The starting design is an antibody Fv whose heavy chain (HC) and light chain (LC) both sit against the target, a bacterial GST N-terminal domain-containing protein.

Target sequence: MPKVKLHRCQFTFLHTGLDACWNAEKALRDQGIEYEVVKHNGLKKGNRPALEALSGQSKLPVIEFEDGSAYREESKDMAKRIRAGELFS

Starting design: VH: EVKLQESGGGLVQPGGSLKLSCATSGFNFIRFIMYWVRQTPEKRLEWVAYISNGGGAKYYPDTVKGRFTISRDNAKNTLYLQMSRLKSEDTAMYYCARGQYGSSLAYWGQGTTVTVSS VL: DIVLTQSPSSLSASLGDTITITCHASQNIENLFSWYQQKPGNIPKLLIYKASTLYTGVPSRFSGSGSGTGFTLTISSLQPEDIATYYCQQLYGRTVTFGGGTKLEIK

Predicted structure:
Amino acid sequence: MPKVKLHRCQFTFLHTGLDACWNAEKALRDQGIEYEVVKHNGLKKGNRPALEALSGQSKLPVIEFEDGSAYREESKDMAKRIRAGELFS
Amino acid sequence: EVKLQESGGGLVQPGGSLKLSCATSGFNFIRFIMYWVRQTPEKRLEWVAYISNGGGAKYYPDTVKGRFTISRDNAKNTLYLQMSRLKSEDTAMYYCARGQYGSSLAYWGQGTTVTVSS
Amino acid sequence: DIVLTQSPSSLSASLGDTITITCHASQNIENLFSWYQQKPGNIPKLLIYKASTLYTGVPSRFSGSGSGTGFTLTISSLQPEDIATYYCQQLYGRTVTFGGGTKLEIK
Repeated sequence: MPKVKLHRCQFTFLHTGLDACWNAEKALRDQGIEYEVVKHNGLKKGNRPALEALSGQSKLPVIEFEDGSAYREESKDMAKRIRAGELFS
Repeated sequence: EVKLQESGGGLVQPGGSLKLSCATSGFNFIRFIMYWVRQTPEKRLEWVAYISNGGGAKYYPDTVKGRFTISRDNAKNTLYLQMSRLKSEDTAMYYCARGQYGSSLAYWGQGTTVTVSS
Repeated sequence: DIVLTQSPSSLSASLGDTITITCHASQNIENLFSWYQQKPGNIPKLLIYKASTLYTGVPSRFSGSGSGTGFTLTISSLQPEDIATYYCQQLYGRTVTFGGGTKLEIK
């Protein structure tokens, strides 16, 4: 059962350090955190009403927890928190 | 135990200012969108502001835009509402609330009363 | 701005009845919609989110339906503790709107 949902852009094949969604996803994988991907259109800005309702803003990536809460910072800061074992704290 | 506690309400004259606070505990504050909602003497519920979990995005209805500012201190687990140029129409019970499930306000504080009267 | 038109504004019913409360949105808000109960003297409580999902601890006699612009709260087998004002709410994109409320009385 996934611990989190990772809301990310649809281009899941881009695995570079410049890809904000990949930065967060790689950190989840590296820490062995079980997650489910929820894809969003990466080419359309500002048209994400469900993401805005979830996180109060429209940028990706966003991590959704089982309690219905959400978390977003800049992706490298998110990755740092995940690798520090602090995502659930 | 999730707890939300508002403070800072009171009686002010039209044109005055107040700053409301909402102390929170029992949950990871940075994970949640936070809201200010007011209930008028006529029992209408009106949203007055919300702020993204990281604090980078803030939203207001036109009725308070430019007069009210929402902010959060994630290190102190505290939400704020700075109110300026208050009008009689701003008289209400002010609640802080925690967003959950992408569309809902699952937890509310007990409220703090703001009365704007000459 | 998104307007929610909630009806009726007040309602009187007998114990055991089934009642409905409706809320109409001035534009498509998908399922980004919730219902609240406020008992006299109390703070609002979440009943239903995402139009039809019961919040934890809410009795199954409450149900929500609808999407887009039309939404319905149904309360079956009315109980004395259901005396309250009910509010609908939308959170579409960057705005939040509440309906005007429905005051429910039970004989």

All structures and binding outcomes here come from computation, and none has been measured. Numbering runs sequentially along each chain, and residues without an HC or LC label belong to the target.

The HC loops lie along the target's strand from G68 to Y71 and reach over to L54, S55 and G56. The LC covers the helical residues P49, E52 and A53, with LC R94 forming a salt bridge to E52. Each trial is compared with the template, the best design so far.

In CDR-H1, HC R31 rests against F65 and shares a backbone hydrogen bond with A70, while HC F32 lies on S69. Does HC R31Y/F32H give the target a stronger partner? Yes, the prediction is a stronger partner, and it becomes the template. HC H32 stays on S69. HC Y31 keeps the arginine's contacts, adds Y71, and hydrogen-bonds to R81 and the L87 backbone. A ring with a polar tip plausibly suits this partly aromatic patch, though this trial cannot separate the substitutions.

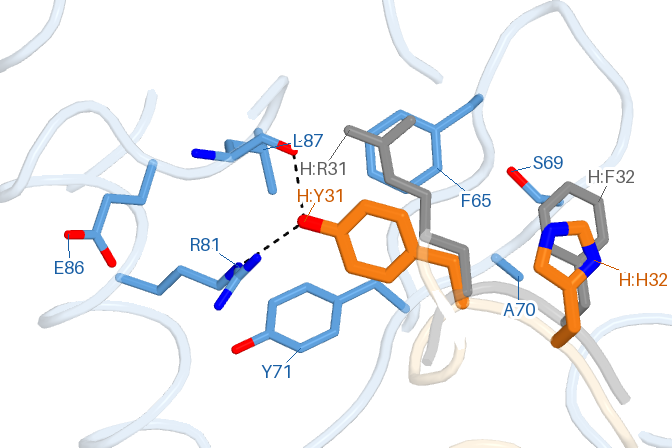
HC R31Y/F32H near F65, S69, Y71 and R81, with old side chains gray, new ones orange and target residues blue. The close-ups each come from a single predicted structure, whose polar contacts are dashed; only those that persist from model to model count as bonds in the text.

HC Y31 now spans F65, A70, Y71, R81 and L87. Does the reversion HC Y31R enhance binding? No, it reduces predicted binding. Arginine holds on to F65, A70 and L87 and touches S69, but loses Y71 and R81. With HC H32 unchanged, the comparison shows that tyrosine itself matters, probably through those lost contacts.

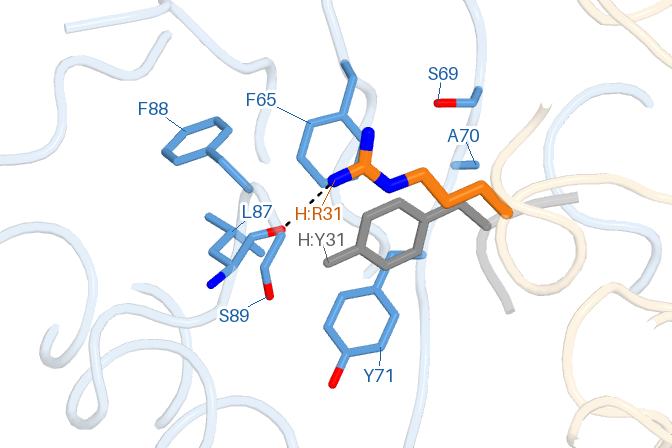
HC Y31R beside F65, A70, Y71 and L87.

HC Y59 only grazes G56, and LC L91 leans on A53. Is the variant combining HC Y59F with LC L91V a stronger binder? No, it is modelled as weaker. Both new residues keep the same partners and HC S103 gains hydrogen bonds to A53, but HC I30 loses its contact with Y71 and HC Y31 its bond to R81. Those distant losses may contribute, though neither substitution can be singled out.

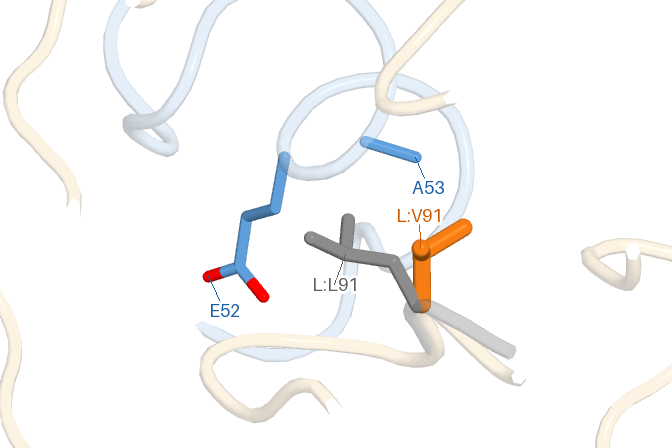
LC L91V beside E52 and A53.

LC L91 therefore remains against A53. Does LC L91F improve binding over the template? No, computed binding declines. Phenylalanine still touches A53, HC Y31 gains packing against L87, and HC S103 again bonds to A53. These contacts do not explain the decline.

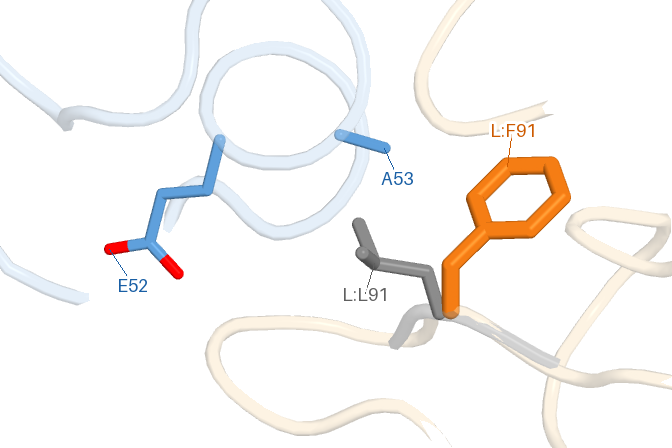
LC L91F beside E52 and A53.

LC V96, in CDR-L3, has no lasting contact with the target. Would LC V96R make a stronger partner? Yes, it is predicted to be stronger and is carried forward. The arginine hydrogen-bonds to the E52 backbone, probably because its long side chain reaches a carbonyl that valine can neither reach nor bond with. LC L32 and LC L91 let go of A53. The extra contacts of HC Y31 and HC S103 appear too, but since they also accompany LC L91F, the new bond is the likelier cause.

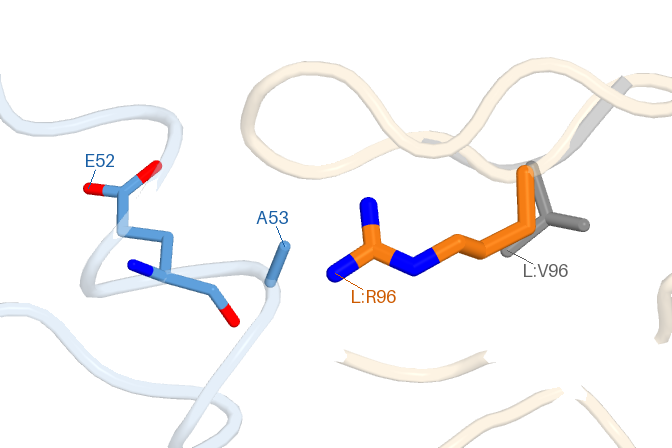
LC V96R near E52 and A53.

HC S52, in CDR-H2, sits against the loop residues G56 and Q57. Does HC S52N enhance binding? No, predicted binding is essentially unaltered, so the template keeps serine. Asparagine touches the same residues, and neighboring HC N53 gains a bond to the R72 backbone. The site seems to tolerate a modestly larger polar group without rewarding it.

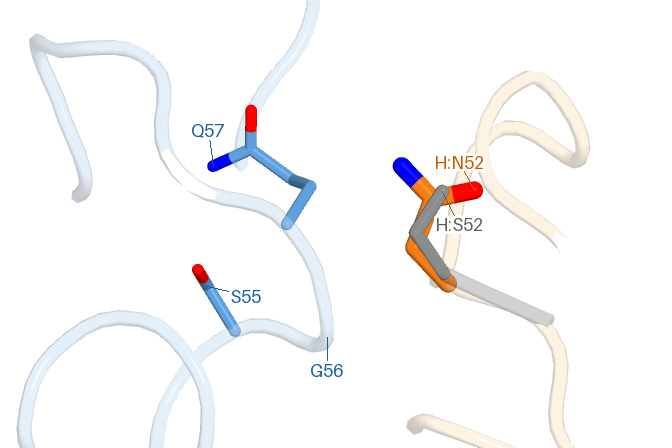
HC S52N beside S55, G56 and Q57.

In CDR-H3, HC S103 nestles against A53 and hydrogen-bonds to its backbone. Is the HC S103L variant a stronger binder? No, it is expected to be far weaker. The bond between the backbones survives and LC L32 regains A53, but the bond attributable to the serine hydroxyl disappears. Leucine probably adds unwelcome bulk while leaving a polar backbone group without its partner.

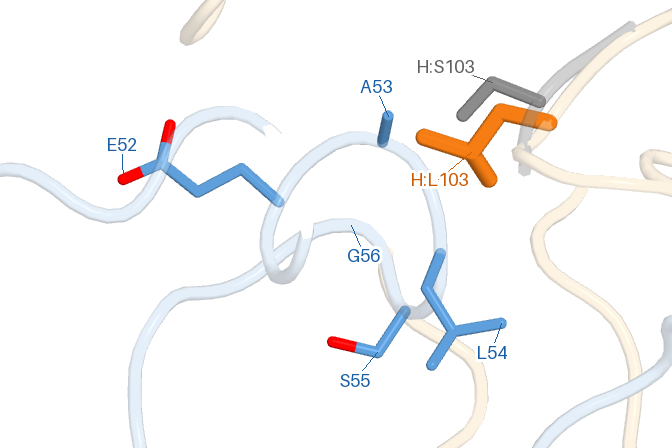
HC S103L beside A53 and its neighbors.

HC S52 still lies on G56 and Q57. Has binding improved with HC S52Y? No, it declines sharply in the model. Tyrosine touches the same residues, so the contacts offer no explanation. Since asparagine is tolerated, one reasonable inference is that a ring is too large this close to the loop.

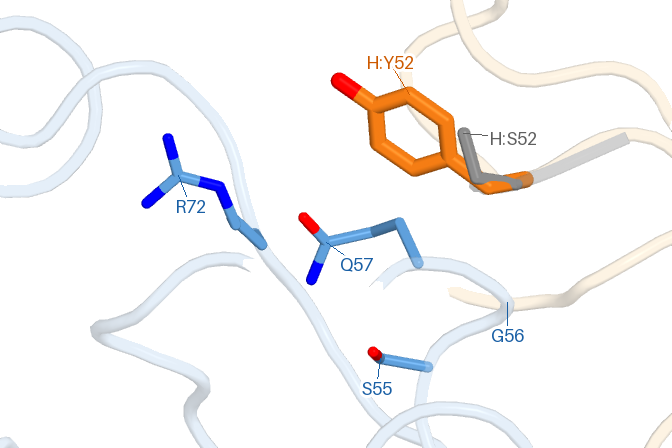
HC S52Y near G56, Q57 and R72.

HC I30 rests on Y71, and LC Y92 covers P49. Does pairing HC I30K with LC Y92N give the target a stronger partner? No, the prediction is a much weaker one, and the complex cannot be placed reliably. Both substitutions trade a packing surface for a polar group, and lysine brings positive charge near R81. Either might be responsible.

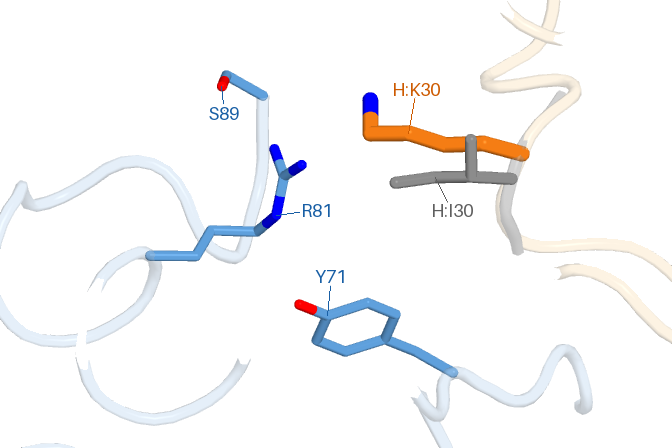
HC I30K near Y71, R81 and S89.

HC N53 hydrogen-bonds to the A70 backbone. Does HC N53Y enhance binding? No, it greatly reduces predicted binding. The ring spreads across S55, A70, Y71 and R72, but the hydrogen bond is gone and HC S52 loses Q57. Touching more surface apparently cannot compensate at a site that seems to need a compact backbone partner.

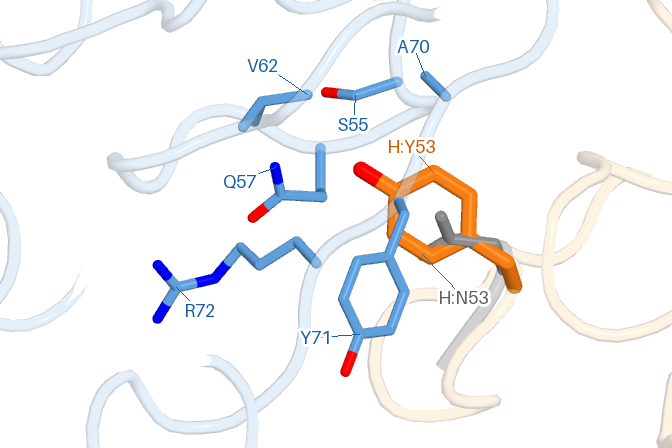
HC N53Y among S55, A70, Y71 and R72.

HC Y31 lies against F65, Y71 and L87 and bonds to the A70 and L87 backbones, while HC S103 holds A53. Is HC Y31W/S103T a stronger binder? No, it is computed to be far weaker, with no dependable binding geometry. Tryptophan is larger and lacks the hydroxyl, and threonine adds a methyl group close to the target's backbone. Crowding at either site is possible.

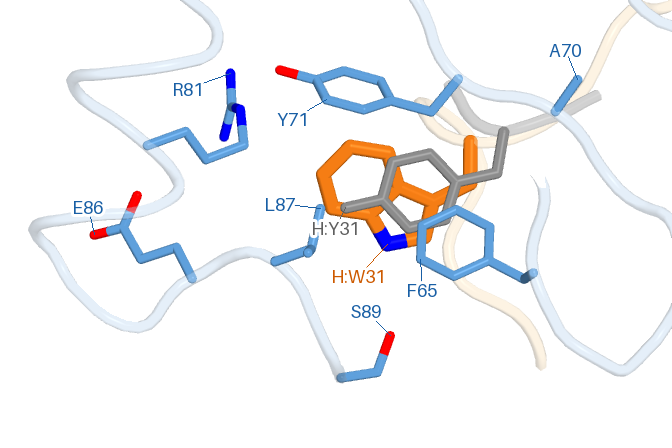
HC Y31W near F65, Y71, R81 and L87.

HC I30 still touches Y71, and HC N53 bonds to A70. Does HC I30L/N53T improve binding? Yes, predicted binding improves, and this variant becomes the template. Leucine reaches R81 as well as Y71. Threonine fits against S55 and A70, bonds to the R72 backbone, and makes a backbone-to-backbone bond with S55. HC Y50 also gains G56, while HC Y101 loses D67. Better packing and backbone bonding could both help, and the credit belongs to the pair.

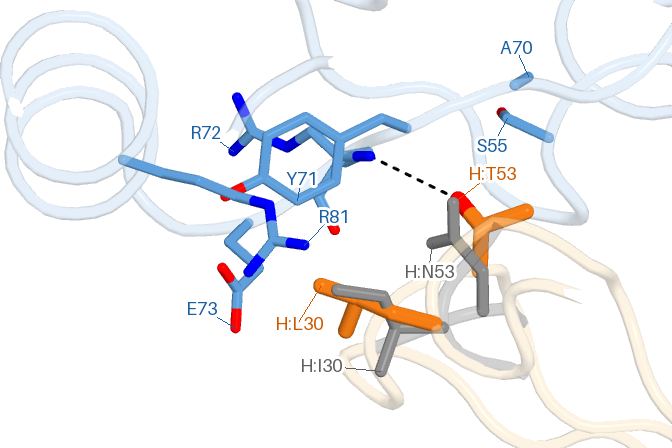
HC I30L/N53T near S55, A70, Y71, R72 and R81.

HC L30 now lies across Y71 and R81, and LC Y92 remains on P49. Would HC L30Y with LC Y92S offer a stronger partner? No, the modelled partner is far weaker. HC Y30 keeps Y71 and bonds to E73 but leaves R81, LC S92 hardly reaches P49, and HC T53 loses its bond to R72. Uncovering P49 may be costly, although the other losses could matter as much.

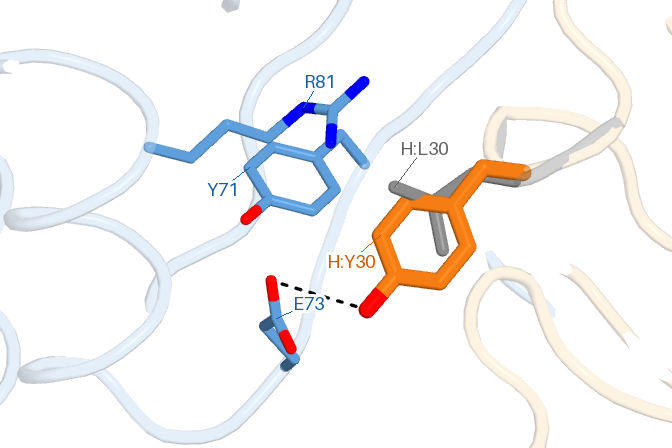
HC L30Y near Y71, E73 and R81.

HC Y31 occupies the patch around F65, Y71, R81 and L87, and HC S52 meets G56 and Q57. Does HC Y31R/S52T enhance binding? No, it substantially reduces predicted binding. Arginine keeps F65, forms a salt bridge with D67 and bonds to S69, but gives up A70, Y71, R81 and L87. Threonine keeps the serine's partners, while HC T53 loses S55. The salt bridge seems a poor trade, in line with the earlier reversion, though the threonine may add to the cost.

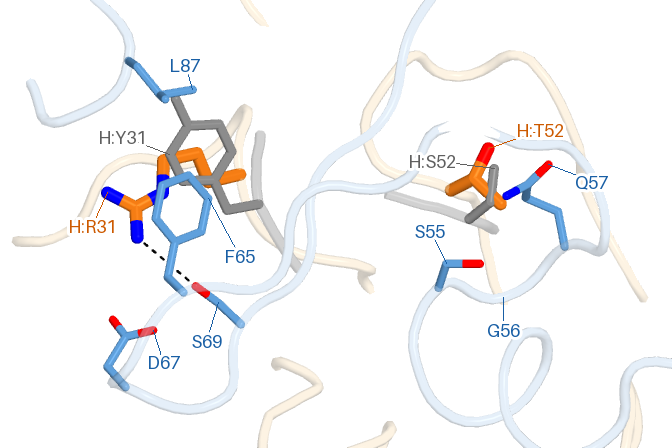
HC Y31R/S52T near G56, Q57, F65, D67 and S69.

HC Y31 retains that same patch in the template, and HC T53 links S55, A70 and R72. Is HC Y31S/T53Y a stronger binder? No, it is predicted to be much weaker, and its placement is too uncertain to read contacts from. Serine is probably too short to fill the patch, and tyrosine at HC position 53 has already fared badly alone.

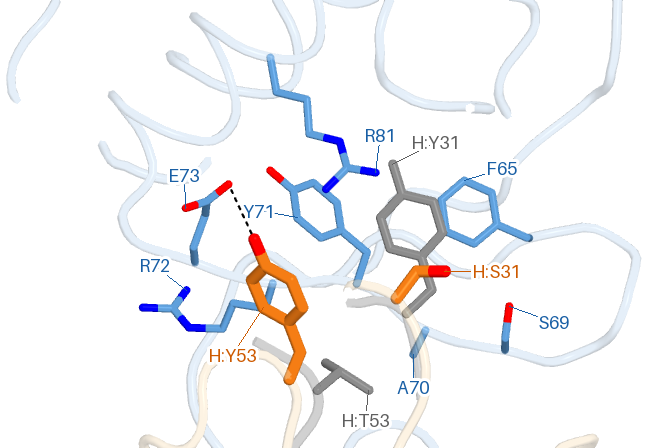
HC Y31S/T53Y near F65, A70, Y71 and R72.

The best design overall carries HC I30L/R31Y/F32H/N53T and LC V96R. It is predicted to bind far better than the start, with a confidently modelled interface.

Final design: VH: EVKLQESGGGLVQPGGSLKLSCATSGFNFLYHIMYWVRQTPEKRLEWVAYISTGGGAKYYPDTVKGRFTISRDNAKNTLYLQMSRLKSEDTAMYYCARGQYGSSLAYWGQGTTVTVSS VL: DIVLTQSPSSLSASLGDTITITCHASQNIENLFSWYQQKPGNIPKLLIYKASTLYTGVPSRFSGSGSGTGFTLTISSLQPEDIATYYCQQLYGRTRTFGGGTKLEIK

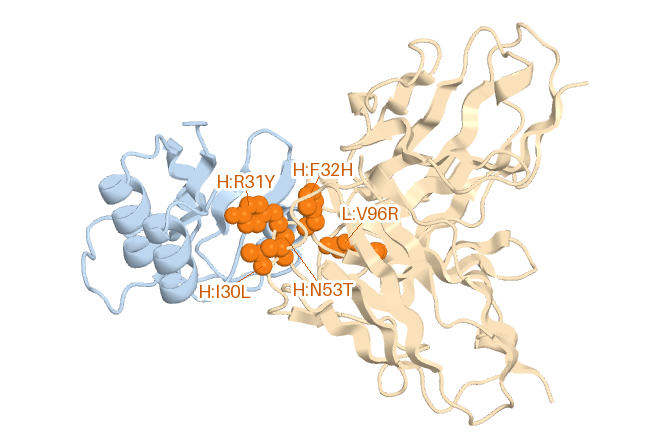
The final complex, with the target pale blue, the binder pale orange and side chains that differ from the start as orange spheres.

For this target, the predictions favor tyrosine at HC 31, where it can pack among F65, Y71 and L87 and bond to R81. They also favor well-sized partners for exposed backbone: serine at HC 103 for A53, arginine at LC 96 for E52, and a small polar residue at HC 53. Threonine there and leucine at HC 30 are supported only as a pair. HC 52 accepts serine or asparagine, and leucine is the preferred residue tried at LC 91. The favored design also keeps HC Q100 and HC Y101 bonded to the D67 and G68 backbones, and LC R94 paired with E52, though these are never varied.

The predictions argue against tyrosine at HC 52 or 53, leucine at HC 103 and arginine at HC 31. Less certainly, they discourage removing the ring of LC Y92 from P49. A new salt bridge or a wider footprint is not enough when it displaces well-fitted packing or backbone hydrogen bonds.